The target is a HigA family addiction module antidote protein from Chloroflexota bacterium.

Target sequence: MATKQQIETDALIPPGEHLREELEARGLTQKELARRMGRPPQVVSEICRGKREITADIALDLERALETPAYIWMNLESQYQLRLARQRRQLSATG

Starting binder sequence: GLPSIKEKVFEFLRRIFRRMYETLARSKNPNIELLEMLKRFLQADDPEEAEAGYDYFMRHFYNPPPQ

Predicted starting complex, target first:
Amino acid sequence: MATKQQIETDALIPPGEHLREELEARGLTQKELARRMGRPPQVVSEICRGKREITADIALDLERALETPAYIWMNLESQYQLRLARQRRQLSATG
Amino acid sequence: GLPSIKEKVFEFLRRIFRRMYETLARSKNPNIELLEMLKRFLQADDPEEAEAGYDYFMRHFYNPPPQ
């Protein structure tokens, strides 16, 4: 059923894509970021892959590690989750 | 030296705007007003203008005006 009505994904940017670009721009590995955050490397890799949400605690760790405001990370996550939920509801409404 | 906190936030916001612009520009039905807004914010030369643009864009990206 998903193939009959295309879910518009152009507004869906997982926060992990922004995080990957930030790491690339700074020349930081995911392992080094995890060390700065005091978290296992798996947490960072899951965020970068879109498999883990950015919680408020993670956003604060990112702010400390990267000097990137926590509220921006929280806004990126909340916008992503809202748009994802809207897409799911649009798919369910057509099914 | 190290870039100031304001410079780091400015470059972070520029990367966010650039990614959003690229994603929206490749969409099937791009919102032209949002694309023009993002383009103007990408031309910003100072951190305060960029931060104001981010706040405005996020409000409209989350709740776009009716079209």
């Amino acid at each position: 059923m998903a193939t009959k009505q295309q879910i518009e994904t152009d507004a869906l940017i997982p926060p992990g894509e922004h995080l990957r670009e930030e790491l690339e721009a700074r020349g930081l590995t995911q392992k080094e970021l995890a060390r700065r955050m005091g978290r296992p490397p798996q947490v960072v890799s899951e965020i970068c892959r879109g498999k883990r949400e950015i919680t408020a605690d993670i956003a604060l760790d990112l702010e400390r590690a990267l000097e990137t405001p926590a509220y921006i990370w929280m806004n990126l996550e909340s916008q992503y989750q809202l748009r994802l939920a809207r897409q799911r509801r649009q798919l369910s409404a057509t099914g | 030296g190290l870039p100031s906190i304001k410079e780091k936030v400015f470059e972070f916001l520029r990367r966010i705007f650039r990614r959003m612009y690229e994603t929206l520009a490749r969409s099937k039905n791009p919102n032209i007003e949002l694309l023009e807004m993002l383009k103007r914010f990408l031309q910003a030369d100072d951190p305060e203008e960029a931060e104001a643009g981010y706040d405005y864009f996020m409000r409209h990206f989350y709740n776009p005006p009716p079209q």

All structures and binding outcomes here are computational predictions, and none has been measured.

## Round 1

The binder receives F12Y+R19Y+Y62Q. In its first helix, Phe12 packs against target Glu22, Thr68, Ile72 and Trp73, and Arg19 forms salt bridges with target Glu17 and Glu21. Loop residue Tyr62 rests on target Gln79. Predicted affinity is far lower, and no reliable complex emerges. A crowded hydroxyl at position 12 or the loss of charge at 19 could be responsible.

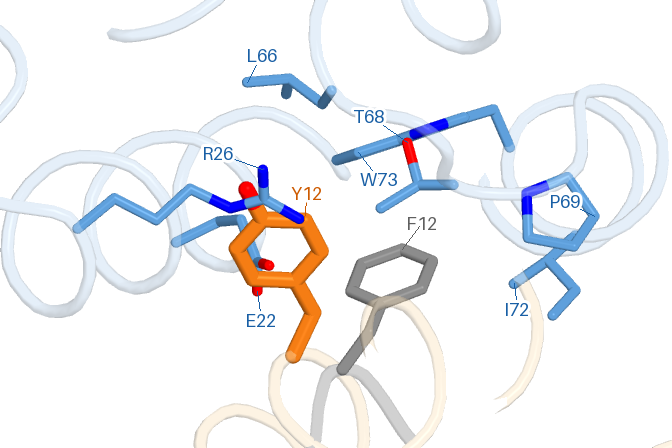
F12Y overlaid on the parent pose near target Glu22, Thr68, Ile72 and Trp73, with the old side chain gray, the new one orange and target residues blue. Each close-up shows one of several predicted models, with close polar atoms joined by dashes; the discussion ignores those that don't recur across predictions.

## Round 2

I16E+R19M+Y62T alters binder Arg19 and Tyr62 again, along with first-helix Ile16, which lies against target His18 and Leu76. Computed binding drops sharply, leaving the binder's placement uncertain. Glutamate probably suits the leucine contact poorly, and methionine cannot pair with the target's glutamates.

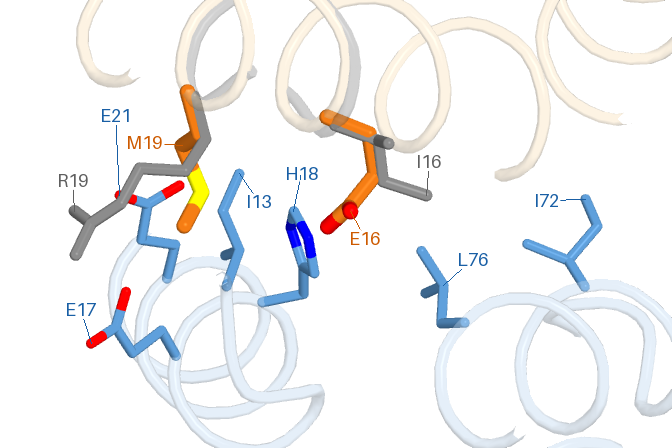
R19M and I16E overlaid on the parent pose near target Glu17, His18, Glu21 and Leu76.

## Round 3

S27G removes a binder loop side chain that contacts target Asp10. Predicted affinity is about the same, and the parent sequence is kept. Glycine only grazes Asp10, so this contact appears to contribute little.

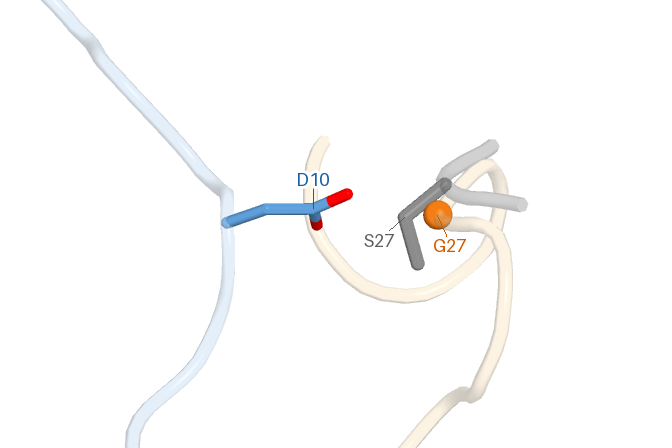
S27G beside target Asp10.

## Round 4

In L13M+I16N+F61E, the original first-helix Leu13 meets target Ile72, and Ile16 meets target His18 and Leu76. Loop residue Phe61 only brushes target Gln79 and Arg83. The variant is expected to be a much weaker binder and has no dependable pose. As in round 2, a polar residue at 16 may disrupt hydrophobic packing, although its effect is not isolated.

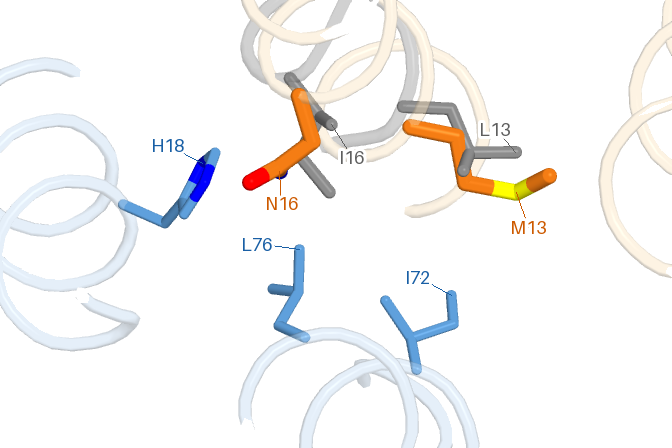
I16N and L13M with target His18, Ile72 and Leu76.

## Round 5

F61L changes binder Phe61 alone, at the fringe of target Gln79 and Arg83. Computed binding holds level, and the change is not retained. Leucine settles against target Ala11, suggesting that this position does not need an aromatic ring.

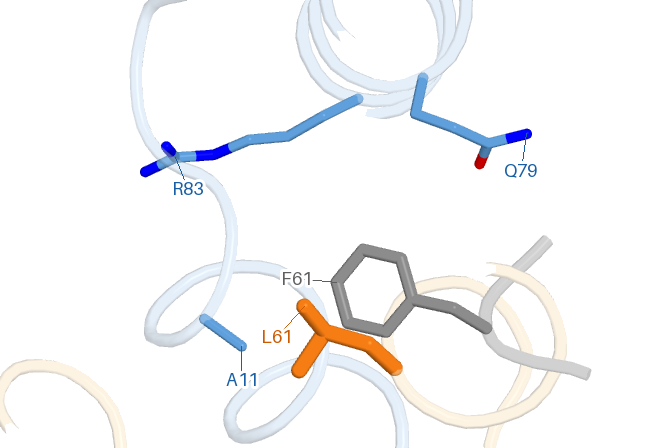
F61L with target Ala11, Gln79 and Arg83.

## Round 6

The next changes are I5H+K8Y+E51F. In the binder's first helix, Ile5 grazes target Glu67, while Lys8 forms a salt bridge with it and sits near the like-charged target Arg26. Third-helix Glu51 hydrogen-bonds to target Tyr71. Predicted affinity is essentially unchanged, so the parent sequence stays. His5 contacts Glu67, Tyr8 lies against Arg26 and Glu67, and Phe51 skims target Pro69 and Tyr71. New packing and relief of repulsion may offset the lost polar bonds.

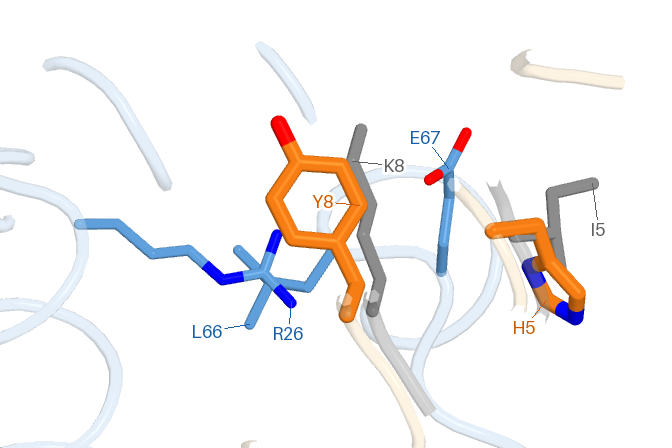
K8Y and I5H near target Arg26 and Glu67.

## Round 7

F12R+I16Y+M58H replaces three hydrophobic binder residues: Phe12 at target Ile72 and Trp73, Ile16 at target His18 and Leu76, and third-helix Met58 at target Asn75 and Gln79. Computed binding goes down steeply, and the complex cannot be placed reliably. A charge at 12 and a bulky ring at 16 plausibly disturb the central packing.

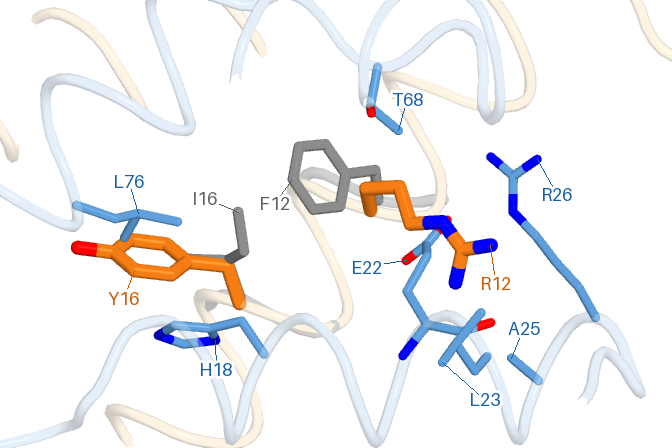
F12R and I16Y overlaid on the parent pose near target His18, Glu22, Thr68 and Leu76.

## Round 8

M20W enlarges a first-helix binder residue that touches target Ile13. The variant is expected to bind about as well as the parent sequence and is set aside. Tryptophan keeps Ile13 and adds packing and a hydrogen bond with target His18. The contacts do not explain why this brings no gain.

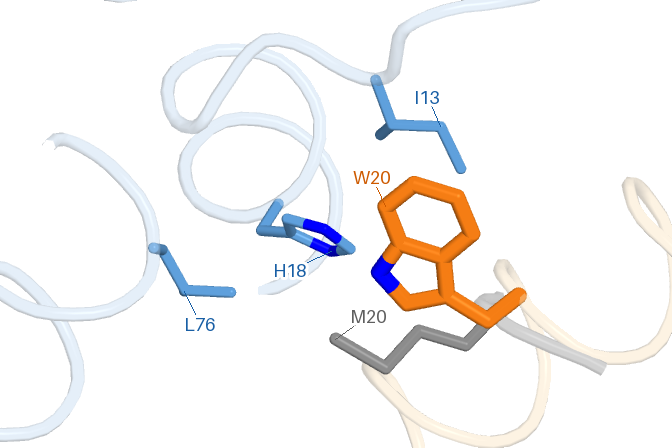
M20W with target Ile13, His18 and Leu76.

## Round 9

R15M+Y54R+Y62I spans both contacting helices and the final loop. Binder Arg15 forms a salt bridge with target Glu22, and Tyr62 touches target Gln79. Third-helix Tyr54 packs on target Tyr71 and Ile72 and hydrogen-bonds to the Ile72 backbone. Predicted affinity is lower. The binder shifts, with Met15 against target Glu21 and Ala25 and Ile62 against target Asn75, which Met58 releases. Arg54 makes no stable contact, so losing the ring and the salt bridge may both contribute.

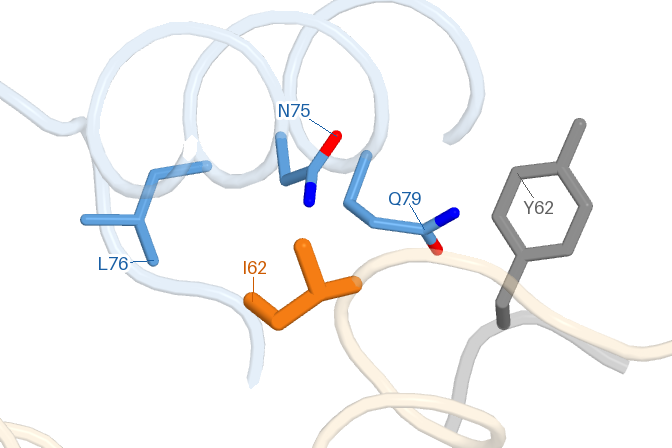
Y62I near target Asn75, Leu76 and Gln79, with the old binder overlaid on the new pose.

## Round 10

K8D+T23I+S27R alters binder Lys8, which pairs with target Glu67, first-helix Thr23, which touches target Ile13, and Ser27, which touches target Asp10. A weaker binder is expected. Ile23 keeps its contact and Arg27 gains a salt bridge to Asp10, but Asp8 faces the like-charged Glu67 and Arg19 loses its bridge to target Glu21. These electrostatic costs probably outweigh the gain.

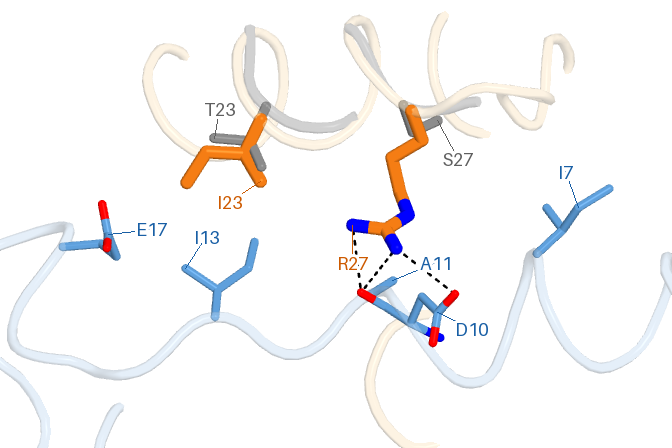
T23I and S27R near target Asp10 and Ile13, with the old binder overlaid on the new pose.

## Round 11

R15K+R19E+E51D changes the binder's polar partners for target Glu22 (Arg15), Glu17 and Glu21 (Arg19), and Tyr71 (Glu51). Predicted affinity is far lower, with no credible bound arrangement. Two changes conserve charge, making the likeliest cause the acid at 19, which would face two target glutamates.

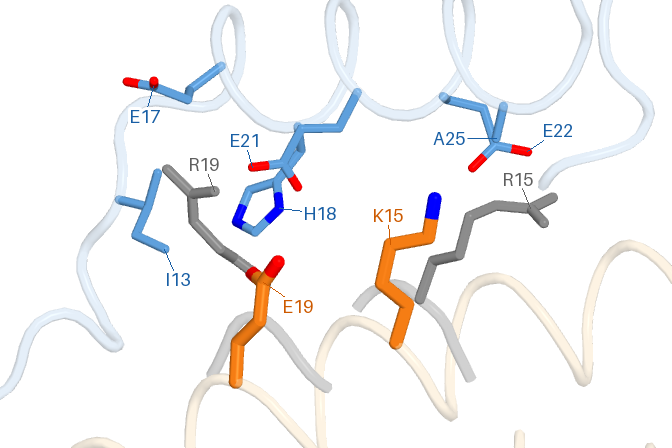
R19E and R15K with target Glu17, Glu21 and Glu22.

## Round 12

L24K+Y54W+D55L replaces binder Tyr54, on target Tyr71 and Ile72, and two marginal contacts: first-helix Leu24 near target Asp10 and third-helix Asp55 near Tyr71. Computed binding is about level, and the parent sequence remains. Trp54 extends its packing to target Asn75 and Leu76 and hydrogen-bonds to Asn75. Lys24 contacts target Asp10 and Ala11, Tyr62 reaches target Ser78, and Leu55 stays marginal. A larger ring seems tolerated, but the added contacts bring no net benefit.

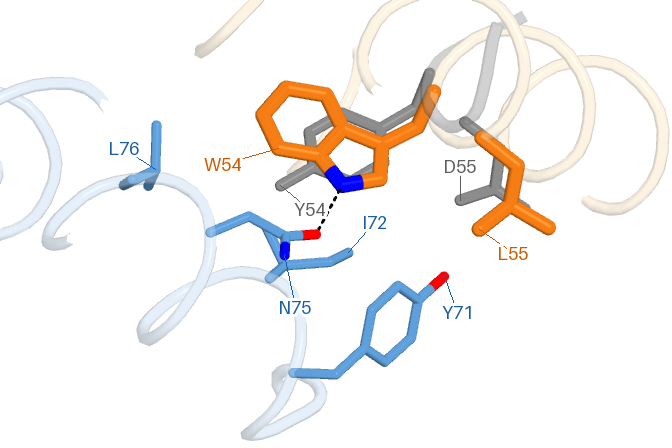
Y54W and D55L with target Tyr71, Ile72, Asn75 and Leu76.

## Round 13

Y54F removes the hydroxyl from binder Tyr54, which packs on target Tyr71 and Ile72 and bonds to the Ile72 backbone. Predicted affinity is higher, and this variant becomes the parent sequence. Phe54 gives up the hydrogen bond but adds packing against target Asn75 and Leu76. Since tryptophan reaches the same residues without a gain in round 12, the advantage may lie in the fit of a compact, wholly nonpolar ring.

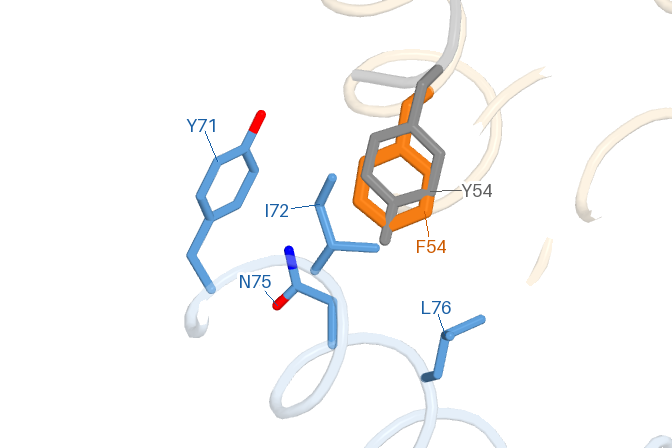
Y54F with target Tyr71, Ile72, Asn75 and Leu76.

## Round 14

D45E+E51K+F61Q is applied to the new parent sequence. Here binder loop residue Asp45 has no stable target contact, Glu51 only grazes target Tyr71, and Phe61 rests on target Ala11. Computed binding goes up, and all three changes are carried forward.

The pose shifts, with Gln61 packing on target Leu12 and hydrogen-bonding to target Gln79. Binder Tyr62 leaves Gln79 to pack against and hydrogen-bond with target Arg86, and Met20 reaches Ala11. Glu45 and Lys51 add no contacts, so the rearranged loop is a plausible source of the gain, though no single change can be credited.

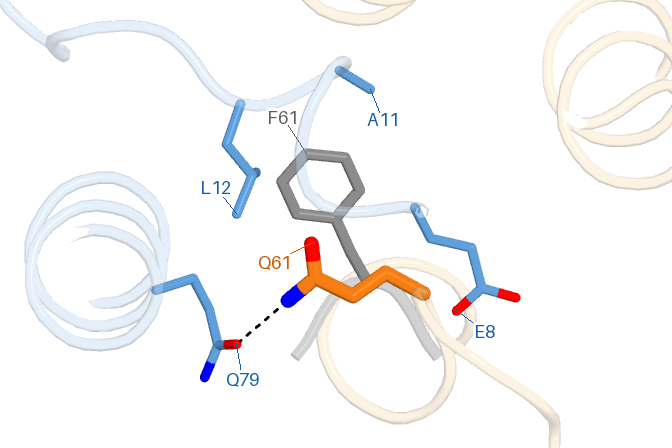
F61Q with target Glu8, Ala11, Leu12 and Gln79.

## Round 15

I5A shortens binder Ile5, which now packs on target Glu67. Predicted affinity is similar, and the change is dropped. Alanine barely reaches Glu67. Binder Lys8 moves away from target Arg26, Ser27 leaves target Asp10, and Tyr62 loses its hydrogen bond to target Arg86, suggesting that these edge interactions matter little in sum.

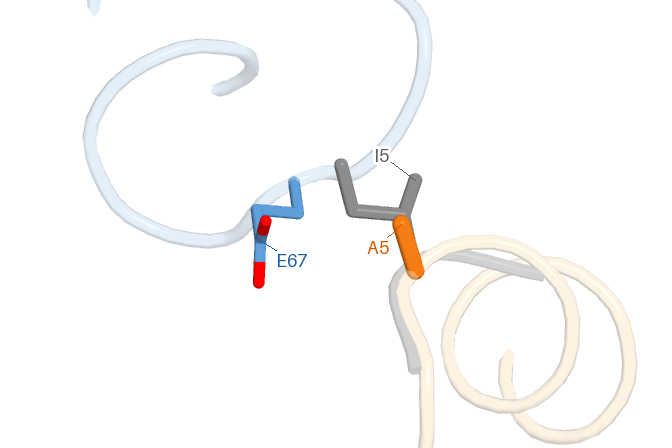
I5A beside target Glu67.

## Round 16

F41Y+A44S+Y62D combines two binder positions without stable target contacts, second-helix Phe41 and loop Ala44, with Tyr62, which lies against target Glu8 and Arg86. The variant is expected to be a weaker binder. Positions 41 and 44 stay off the interface, while Asp62 only skims target Arg83. As the pose shifts, binder Met20 trades target Ala11 for Ile13, and Met58 gains a backbone hydrogen bond with target Gln79. Lost packing at 62 is the most direct explanation.

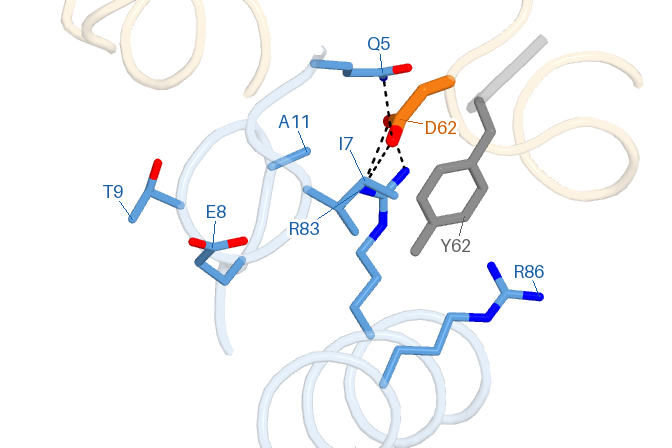
Y62D with target Glu8, Arg83 and Arg86.

## Round 17

I32K alters a residue in the binder's second helix with no lasting target contact. Computed binding is effectively unchanged, and the parent sequence is kept. Lys32 also stays clear of the target. Binder Leu24 picks up target Asp10, and Tyr62 again loses its hydrogen bond to target Arg86, which appears dispensable.

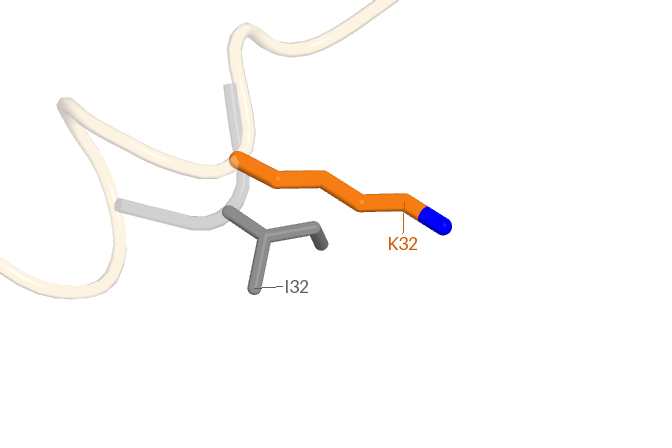
I32K, with no target residue close enough to be drawn.

## Final design and target preferences

The best design is the round 14 variant, carrying D45E+E51K+Y54F+F61Q. Its predicted affinity is far higher than that of the starting binder, and its interface is modelled with confidence.

Final binder sequence: GLPSIKEKVFEFLRRIFRRMYETLARSKNPNIELLEMLKRFLQAEDPEEAKAGFDYFMRHQYNPPPQ

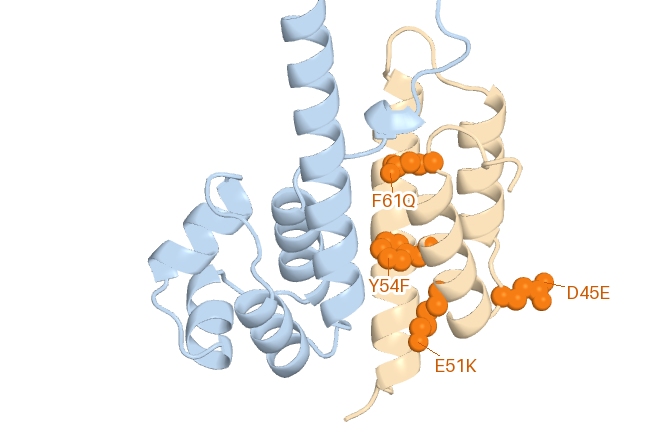
The final complex, with the target pale blue, the binder pale orange and side chains that differ from the start as orange spheres.

The predictions favor a hydrophobic core in which binder Phe12, Leu13 and Ile16 cover target Ile72, Trp73, His18 and Leu76, with Met58 against target Asn75 and Gln79. The clearest single preference is for phenylalanine over tyrosine at binder position 54. Beside this core, positive binder residues suit the target's acidic surface: Arg19 at Glu17 and Glu21, and Arg15 at Glu22. In the binder's final loop, the favored arrangement has Gln61 bonding to target Gln79 and the Tyr62 ring against target Glu8 and Arg86. Binder positions 5, 20, 27 and 32 tolerate the single changes tried without benefiting.

The predictions disfavor more polar residues at binder positions 12 and 16, loss of the positive charge at 19, acids facing target glutamates at 8 or 19, and loss of the rings at 54 and 62. These cautions come from combined changes, so each residue's share remains uncertain.